Mutating a nanobody against flagellar protein FliT

The target was flagellar protein FliT from Salinisphaera: MGHDGDILDRYEMIRDYSRMMQHYARAGDWDRLLELQAAYVGAMEALADAEHKVTLSAGANDRKIDLIGEIRIAEAEVRECLDRRMSELSRDMADSRQRWNAARAYETQGRA

The starting binder was this nanobody, numbered sequentially along its chain: EVQLVESGGGLVQAGGSLRLSCVASGIFSSLKIMAWYRQPPGNERDWVATIAYNLPLYADSVKGRFTVSRDNAKNTLYLQMNSLEPEDTATYYCWDLRRDIWGQGTLVTVSS

Computed backbone of the complex, before any changes:
Amino acid sequence: MGHDGDILDRYEMIRDYSRMMQHYARAGDWDRLLELQAAYVGAMEALADAEHKVTLSAGANDRKIDLIGEIRIAEAEVRECLDRRMSELSRDMADSRQRWNAARAYETQGRA
Amino acid sequence: EVQLVESGGGLVQAGGSLRLSCVASGIFSSLKIMAWYRQPPGNERDWVATIAYNLPLYADSVKGRFTVSRDNAKNTLYLQMNSLEPEDTATYYCWDLRRDIWGQGTLVTVSS
């Protein structure tokens, strides 16, 4: 397999993890997303350590670029899912606060 | 073409054990991230366990009772199910992340 293959295998593993994170984010399984994130970070750190020791061939570098592209697409969807989730929670909290404020305003107005 | 075939399901008494197998046919270079799901009667498909390279992950409801493993020489994913409970009754499916393919399922019925 050689040094090129080892580096590419690590990129493929990170790509696979990013796609699994994408799966959990789509399903709203935030606990599983968090658990996998630790493995993802560990894989990224191990890649950084291994990669600084190796110069890839032109062909392997092209494959690396493709894998990075796949990773970024998956990460973008995970972020989109998280942003959508946070927006929904913020609206629910704002709606609850609005109803609370309206109730309190009516109460104080009725007292006056 | 790659196909996944589950087997090992059946009728078992509560407290019993079963071992499910999922055999992948075809040329494989991608049995890296695989998962078990289950669909209880009349319900949606729920995640059970994932094996991601050497990292197993489990749903809370099965932790300590189920073990996911892989034999790459046989292209087989396993799910060892111990201390089975009636709520474990479901059709169990295996899933391959890279190809986004599912097996046909194997039925597990746990009687009290």

Nothing was measured in the lab, and every structure and outcome here was a computer prediction.

Variant 1. The binder received K32D in CDR1, A52I in CDR2 and L97F in CDR3. K32 had only grazed target D16, and A52 target Y17, while L97 lay against target D16, R19 and M20. Incorporating the three was predicted to boost affinity, and this variant became the parent, the design on which further mutations were made. D32 had no lasting contact, but I52 packed against target Y17, M20 and L36, and F97 against target R19, M20 and H23. Binder Y53 lost target Y17. The larger hydrophobic side chains probably covered the surface around target M20 better, though no single mutation could be credited.

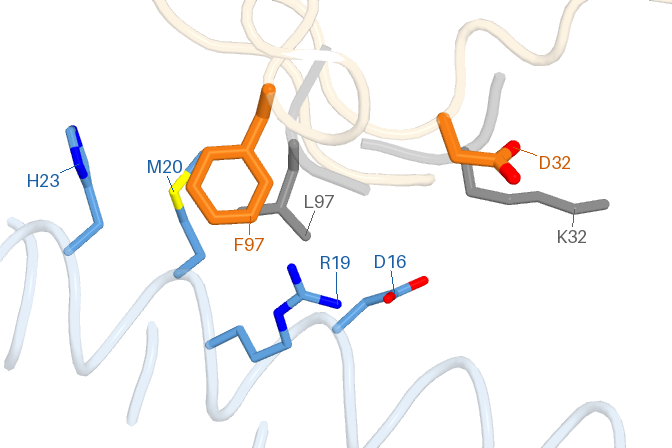
L97F and K32D beside target D16, R19, M20 and H23, with old side chains gray, new ones orange and target residues blue. The close-ups each come from a single predicted structure, whose polar contacts are dashed; the text follows the consensus of the predictions, so the two can differ.

Variant 2. Y58F removed the hydroxyl from a CDR2 tyrosine that brushed target R32. The prediction placed it about level with the parent, which was kept. F58 touched target R32 just as lightly, suggesting that the hydroxyl had contributed little.

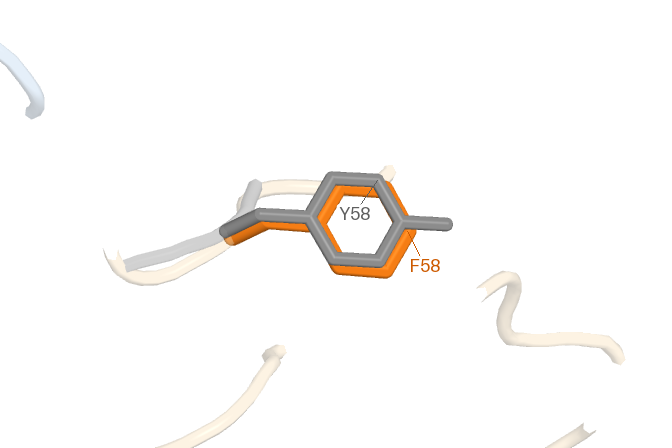
Y58F, with no target residue near enough to draw.

Variant 3. I52Y was paired with R98G. I52 had rested on target Y17, M20 and L36, and R98 in CDR3 had formed a salt bridge with target D16. Adding the pair was expected to make binding far weaker, and both were dropped. The binder could not be placed reliably on the target. Tyrosine may have been too bulky, and glycine could not form the salt bridge, so either might have been responsible.

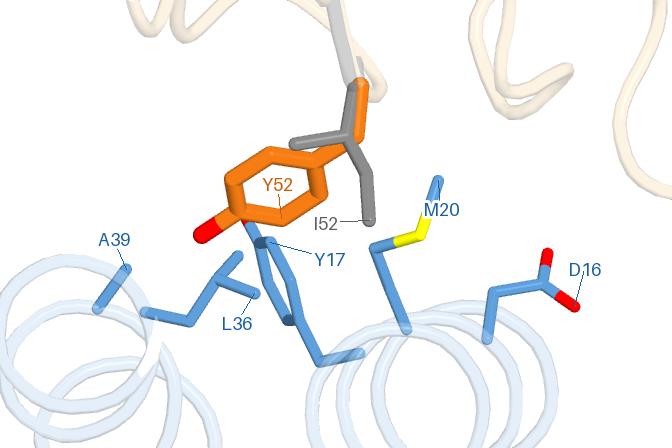
I52Y laid onto the parent's pose, with target D16, Y17, M20, L36 and A39.

Variant 4. F28G in CDR1 and N54E in CDR2 changed two residues that had no consistent contact with the target. With these mutations, the binder was predicted to hold the target more tightly, and it became the parent. Neither new residue made a lasting contact, and binder I33 lost its packing against target M20. The contacts did not explain the gain.

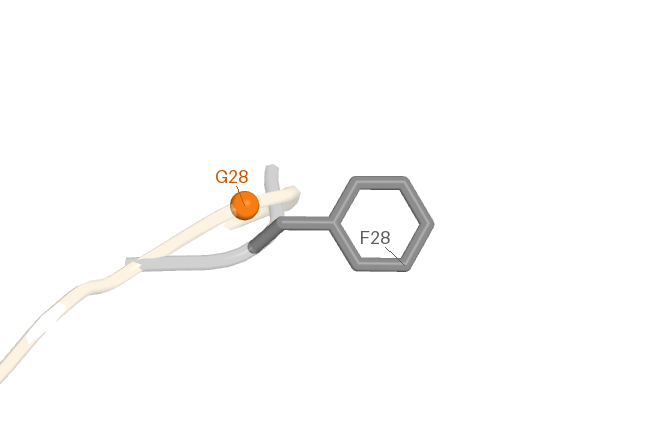
F28G, with no target residue near enough to draw.

Variant 5. Y53W enlarged a CDR2 residue that lay against target M13 and D16 and hydrogen-bonded to the latter. Incorporating it raised the predicted affinity, and it was carried forward. W53 kept those interactions and also reached target D9 and E12. Binder I33 regained target M20 and binder I52 met target D16, although binder L55 lost target L36 and binder D32 came near the like-charged target D16. The broader ring probably helped by covering more of the target's surface.

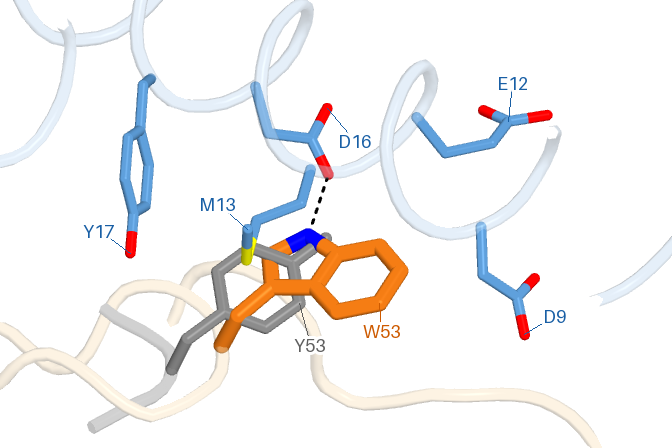
Y53W with target D9, E12, M13, D16 and Y17.

Variant 6. T50Y, W53R and R98Y came together. T50 had lightly touched target M20 and Y24, W53 had spanned target D9, E12, M13 and D16, and R98 had paired with target D16. Modelling placed the variant far below the parent, and it was discarded. No dependable binding arrangement emerged. Crowding at binder position 50, loss of the ring at 53 and loss of the salt bridge were all plausible causes.

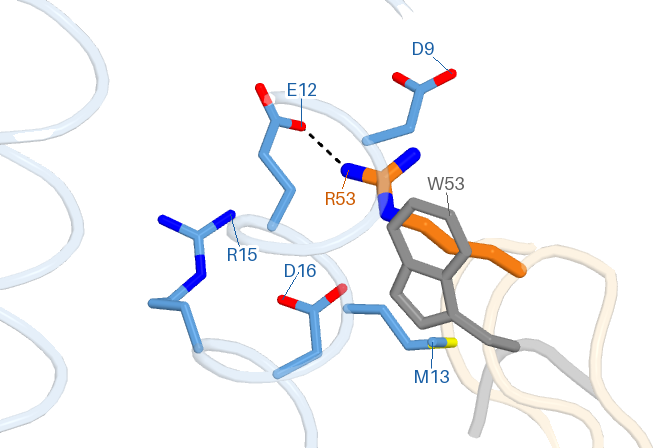
W53R with target D9, E12, M13, R15 and D16.

Variant 7. I52F and F97Y altered two residues that shared target M20. I52 also touched target D16, Y17 and L36, and F97 target H23. Adding them was expected to weaken binding greatly, so the parent stayed. The modelled complex was too uncertain to read. A ring may not have fitted where isoleucine did, or the new hydroxyl may have been costly to bury.

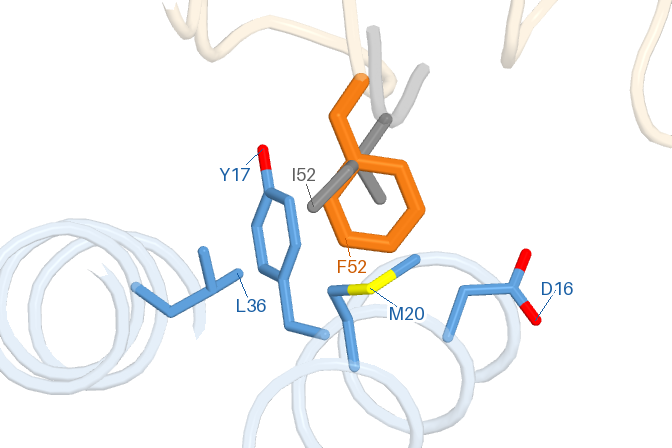
I52F with target D16, Y17, M20 and L36.

Variant 8. Y58P was combined with F97L. Y58 had skimmed target R32, and F97 had leaned on target M20 and H23. This binder was predicted to hold the target far more loosely and was set aside. It had no well-defined position on the target. Proline, which restricts the backbone, may have distorted the end of CDR2, while leucine gave up the aromatic ring in CDR3.

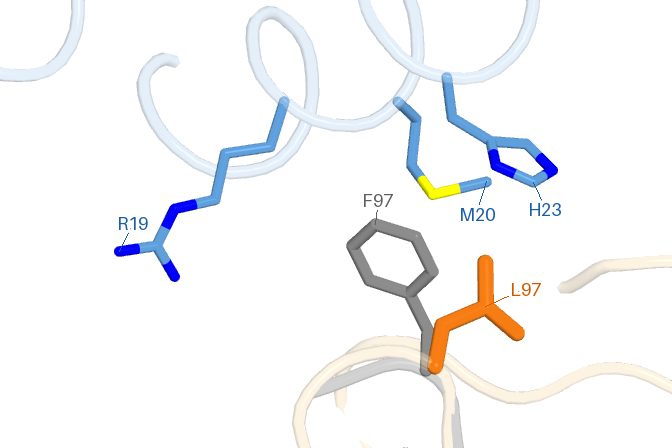
F97L laid onto the parent's pose, with target R19, M20 and H23.

Variant 9. L55I accompanied F97Q. L55 in CDR2 had contacted target Y17 and A39, and F97 target M20 and H23. Incorporating both sharply reduced the predicted affinity, and neither was kept. There was no trustworthy complex to inspect. Polar glutamine seemed a poor partner for the target's methionine, although the shifted branch point in I55 could also have mattered.

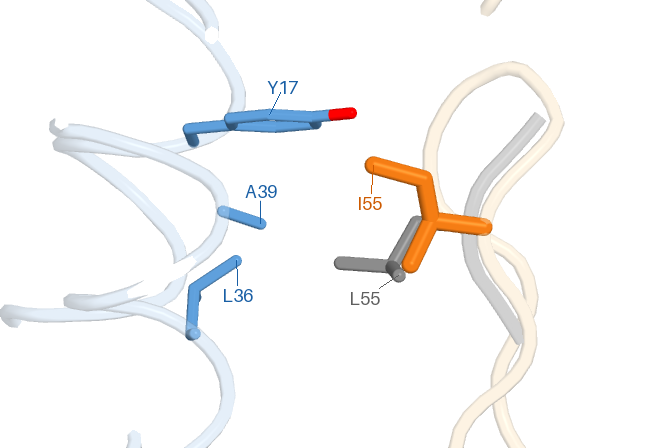
L55I laid onto the parent's pose, with target Y17, L36 and A39.

Variant 10. L57G and F97V shrank two side chains. L57 in CDR2 had lain against target Y24, R32 and E35, and F97 against target M20 and H23. The calculation put this variant far below the parent, which remained in place. Its placement on the target was unresolved. Removing hydrophobic bulk from two loops at once probably left too little packing.

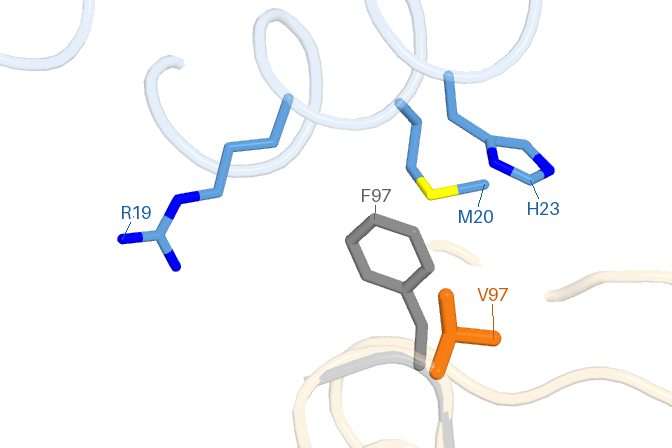
F97V laid onto the parent's pose, with target R19, M20 and H23.

Variant 11. W53Y and F97L restored two starting residues. W53 had covered target D9, E12, M13 and D16, and F97 target M20 and H23. Adding the reversions was expected to make binding much weaker, and the variant was dropped. Y53 kept only target M13 and D16, including the hydrogen bond, and L97 only target M20. Binder I52 also lost target D16, while binder L55 regained target L36. Smaller footprints at both mutated sites probably accounted for the decline.

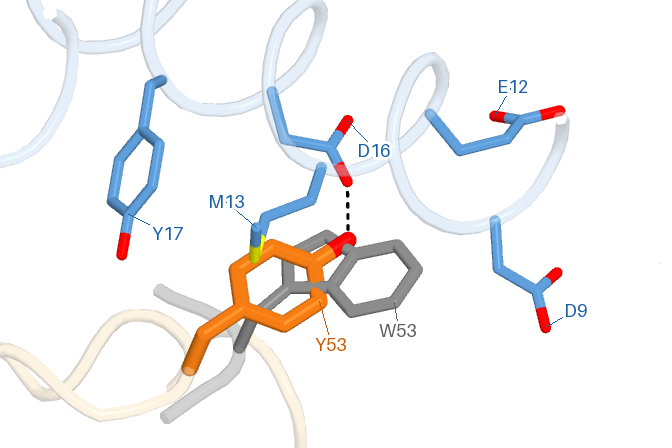
W53Y with target D9, E12, M13, D16 and Y17.

Variant 12. W53Y was next paired with I33V in CDR1. I33 had packed against target D16 and M20, and W53 against target D9, E12, M13 and D16. This binder was predicted to grip the target more tightly and became the parent. V33 touched only target D16, while Y53 met target M13, D16 and Y17 and kept its hydrogen bond. In the binder's framework, Y37 gained a hydrogen bond to target H23, and W47 gained packing and a hydrogen bond with target Y24. Binder D32 was no longer close to target D16, and binder L55 lost target Y17 and A39. Only I33V separated this design from variant 4, so valine earned the credit, perhaps because its smaller size let the framework settle closer.

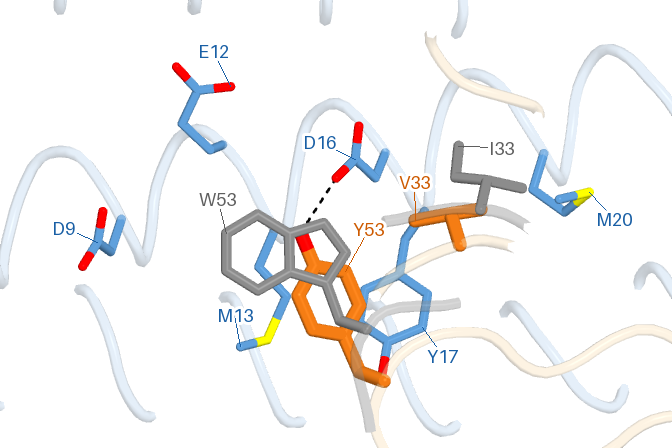
W53Y and I33V with target D9, E12, M13, D16, Y17 and M20.

Variant 13. V33N came with F97W. V33 had touched target D16, and F97 target R19, M20 and H23. The prediction placed the variant below the parent, and it was not kept. N33 hydrogen-bonded to target D16, and W97 lay on target D16 and M20. Binder K63 and R98 gained salt bridges to target E35 and E12, respectively, but the hydrogen bonds from binder Y37, W47 and T50 to target H23 and Y24 disappeared. Those losses apparently outweighed the new charge pairs.

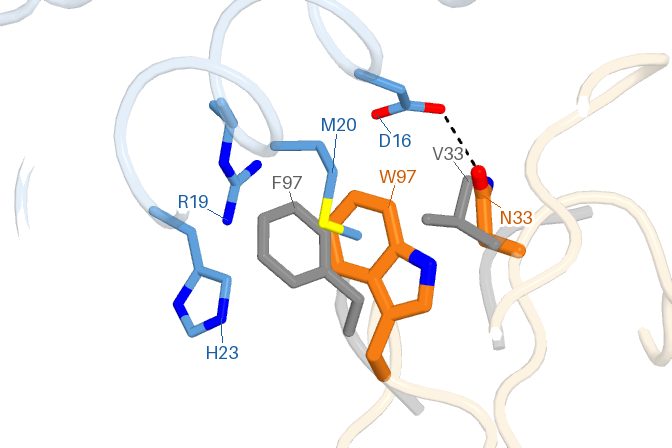
F97W and V33N with target D16, R19, M20 and H23.

Variant 14. I52Y alone replaced the isoleucine nestled among target D16, Y17, M20 and L36. Adding it was expected to make binding far weaker, so I52 stayed. No reliable complex was found. Here the effect belonged to one mutation, and it suggested that the site had no room for an aromatic ring, consistent with variants 3 and 7.

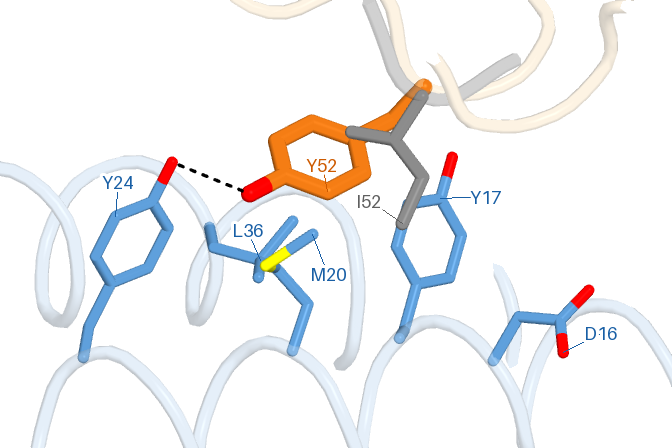
I52Y with target D16, Y17, M20, Y24 and L36.

Variant 15. I52V was combined with L57P. I52 had contacted target D16, Y17, M20 and L36, and L57 target Y24, R32, E35 and L36. With this pair, the binder was predicted to bind much more loosely, and the parent was retained. The new contacts could not be assigned with confidence. Valine may have underfilled its site, and proline may have disturbed both the packing and the backbone of CDR2.

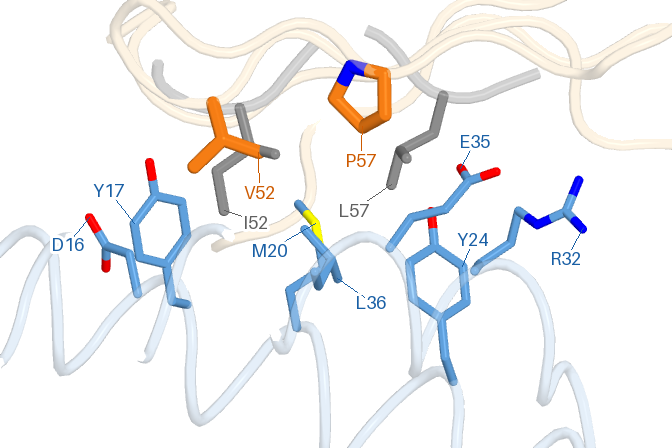
I52V and L57P with target D16, Y17, M20, Y24, R32, E35 and L36.

Variant 16. Y58L replaced the tyrosine that just reached target R32. Incorporating it left the predicted affinity about the same, and the parent stood. L58 made the same marginal contact. Together with variant 2, this suggested that neither the hydroxyl nor the ring was needed there.

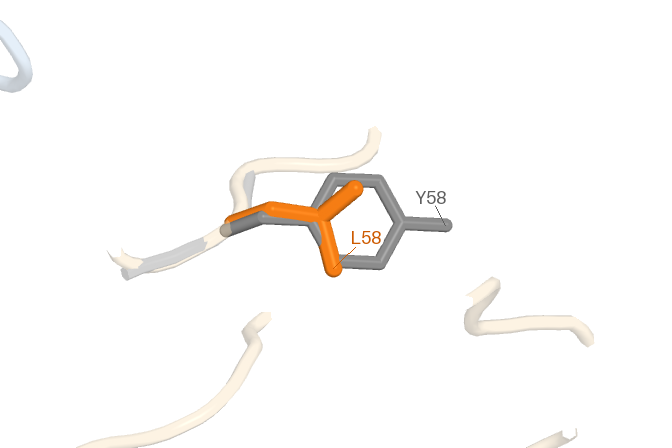
Y58L, with no target residue near enough to draw.

The best design was variant 12, carrying F28G, K32D, I33V, A52I, N54E and L97F. It was predicted to bind far better than the starting nanobody, and its interface was modelled with confidence.

Its sequence was: EVQLVESGGGLVQAGGSLRLSCVASGIGSSLDVMAWYRQPPGNERDWVATIIYELPLYADSVKGRFTVSRDNAKNTLYLQMNSLEPEDTATYYCWDFRRDIWGQGTLVTVSS

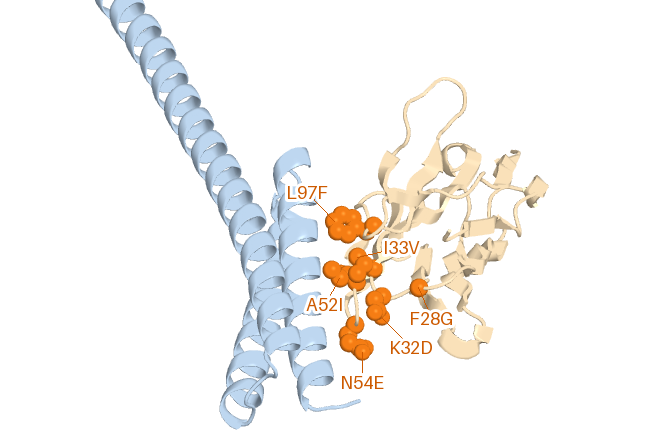
The final complex, with the target pale blue, the binder pale orange and side chains that differ from the start as orange spheres.

Overall, the predictions favored closely fitted hydrophobic side chains on the helical surface around target M20. At binder position 52 they preferred isoleucine, which reached target Y17, M20 and L36. At binder position 97 they preferred phenylalanine, lying across target R19, M20 and H23. Every variant that replaced it fared worse, although each also carried another mutation. Binder L57 extended the packing to target Y24, R32, E35 and L36.

Around that center, the favored designs met target D16 with a hydrogen-bonding aromatic residue at binder position 53, either tyrosine or tryptophan, and a salt bridge from binder R98. Alongside Y53, valine was preferred to isoleucine at binder position 33, and it came with hydrogen bonds from binder Y37 to target H23 and from binder W47 and T50 to target Y24. Binder D60 supplied a further salt bridge to target R32, while binder position 58 accepted tyrosine, phenylalanine or leucine.

The predictions argued most directly against tyrosine at binder position 52. On the less certain evidence of combined mutations, they also disfavored phenylalanine or valine there, a bulky residue at 50, glycine at 57, proline at 57 or 58, removing R98, and trading the hydrogen bonds to target H23 and Y24 for extra salt bridges.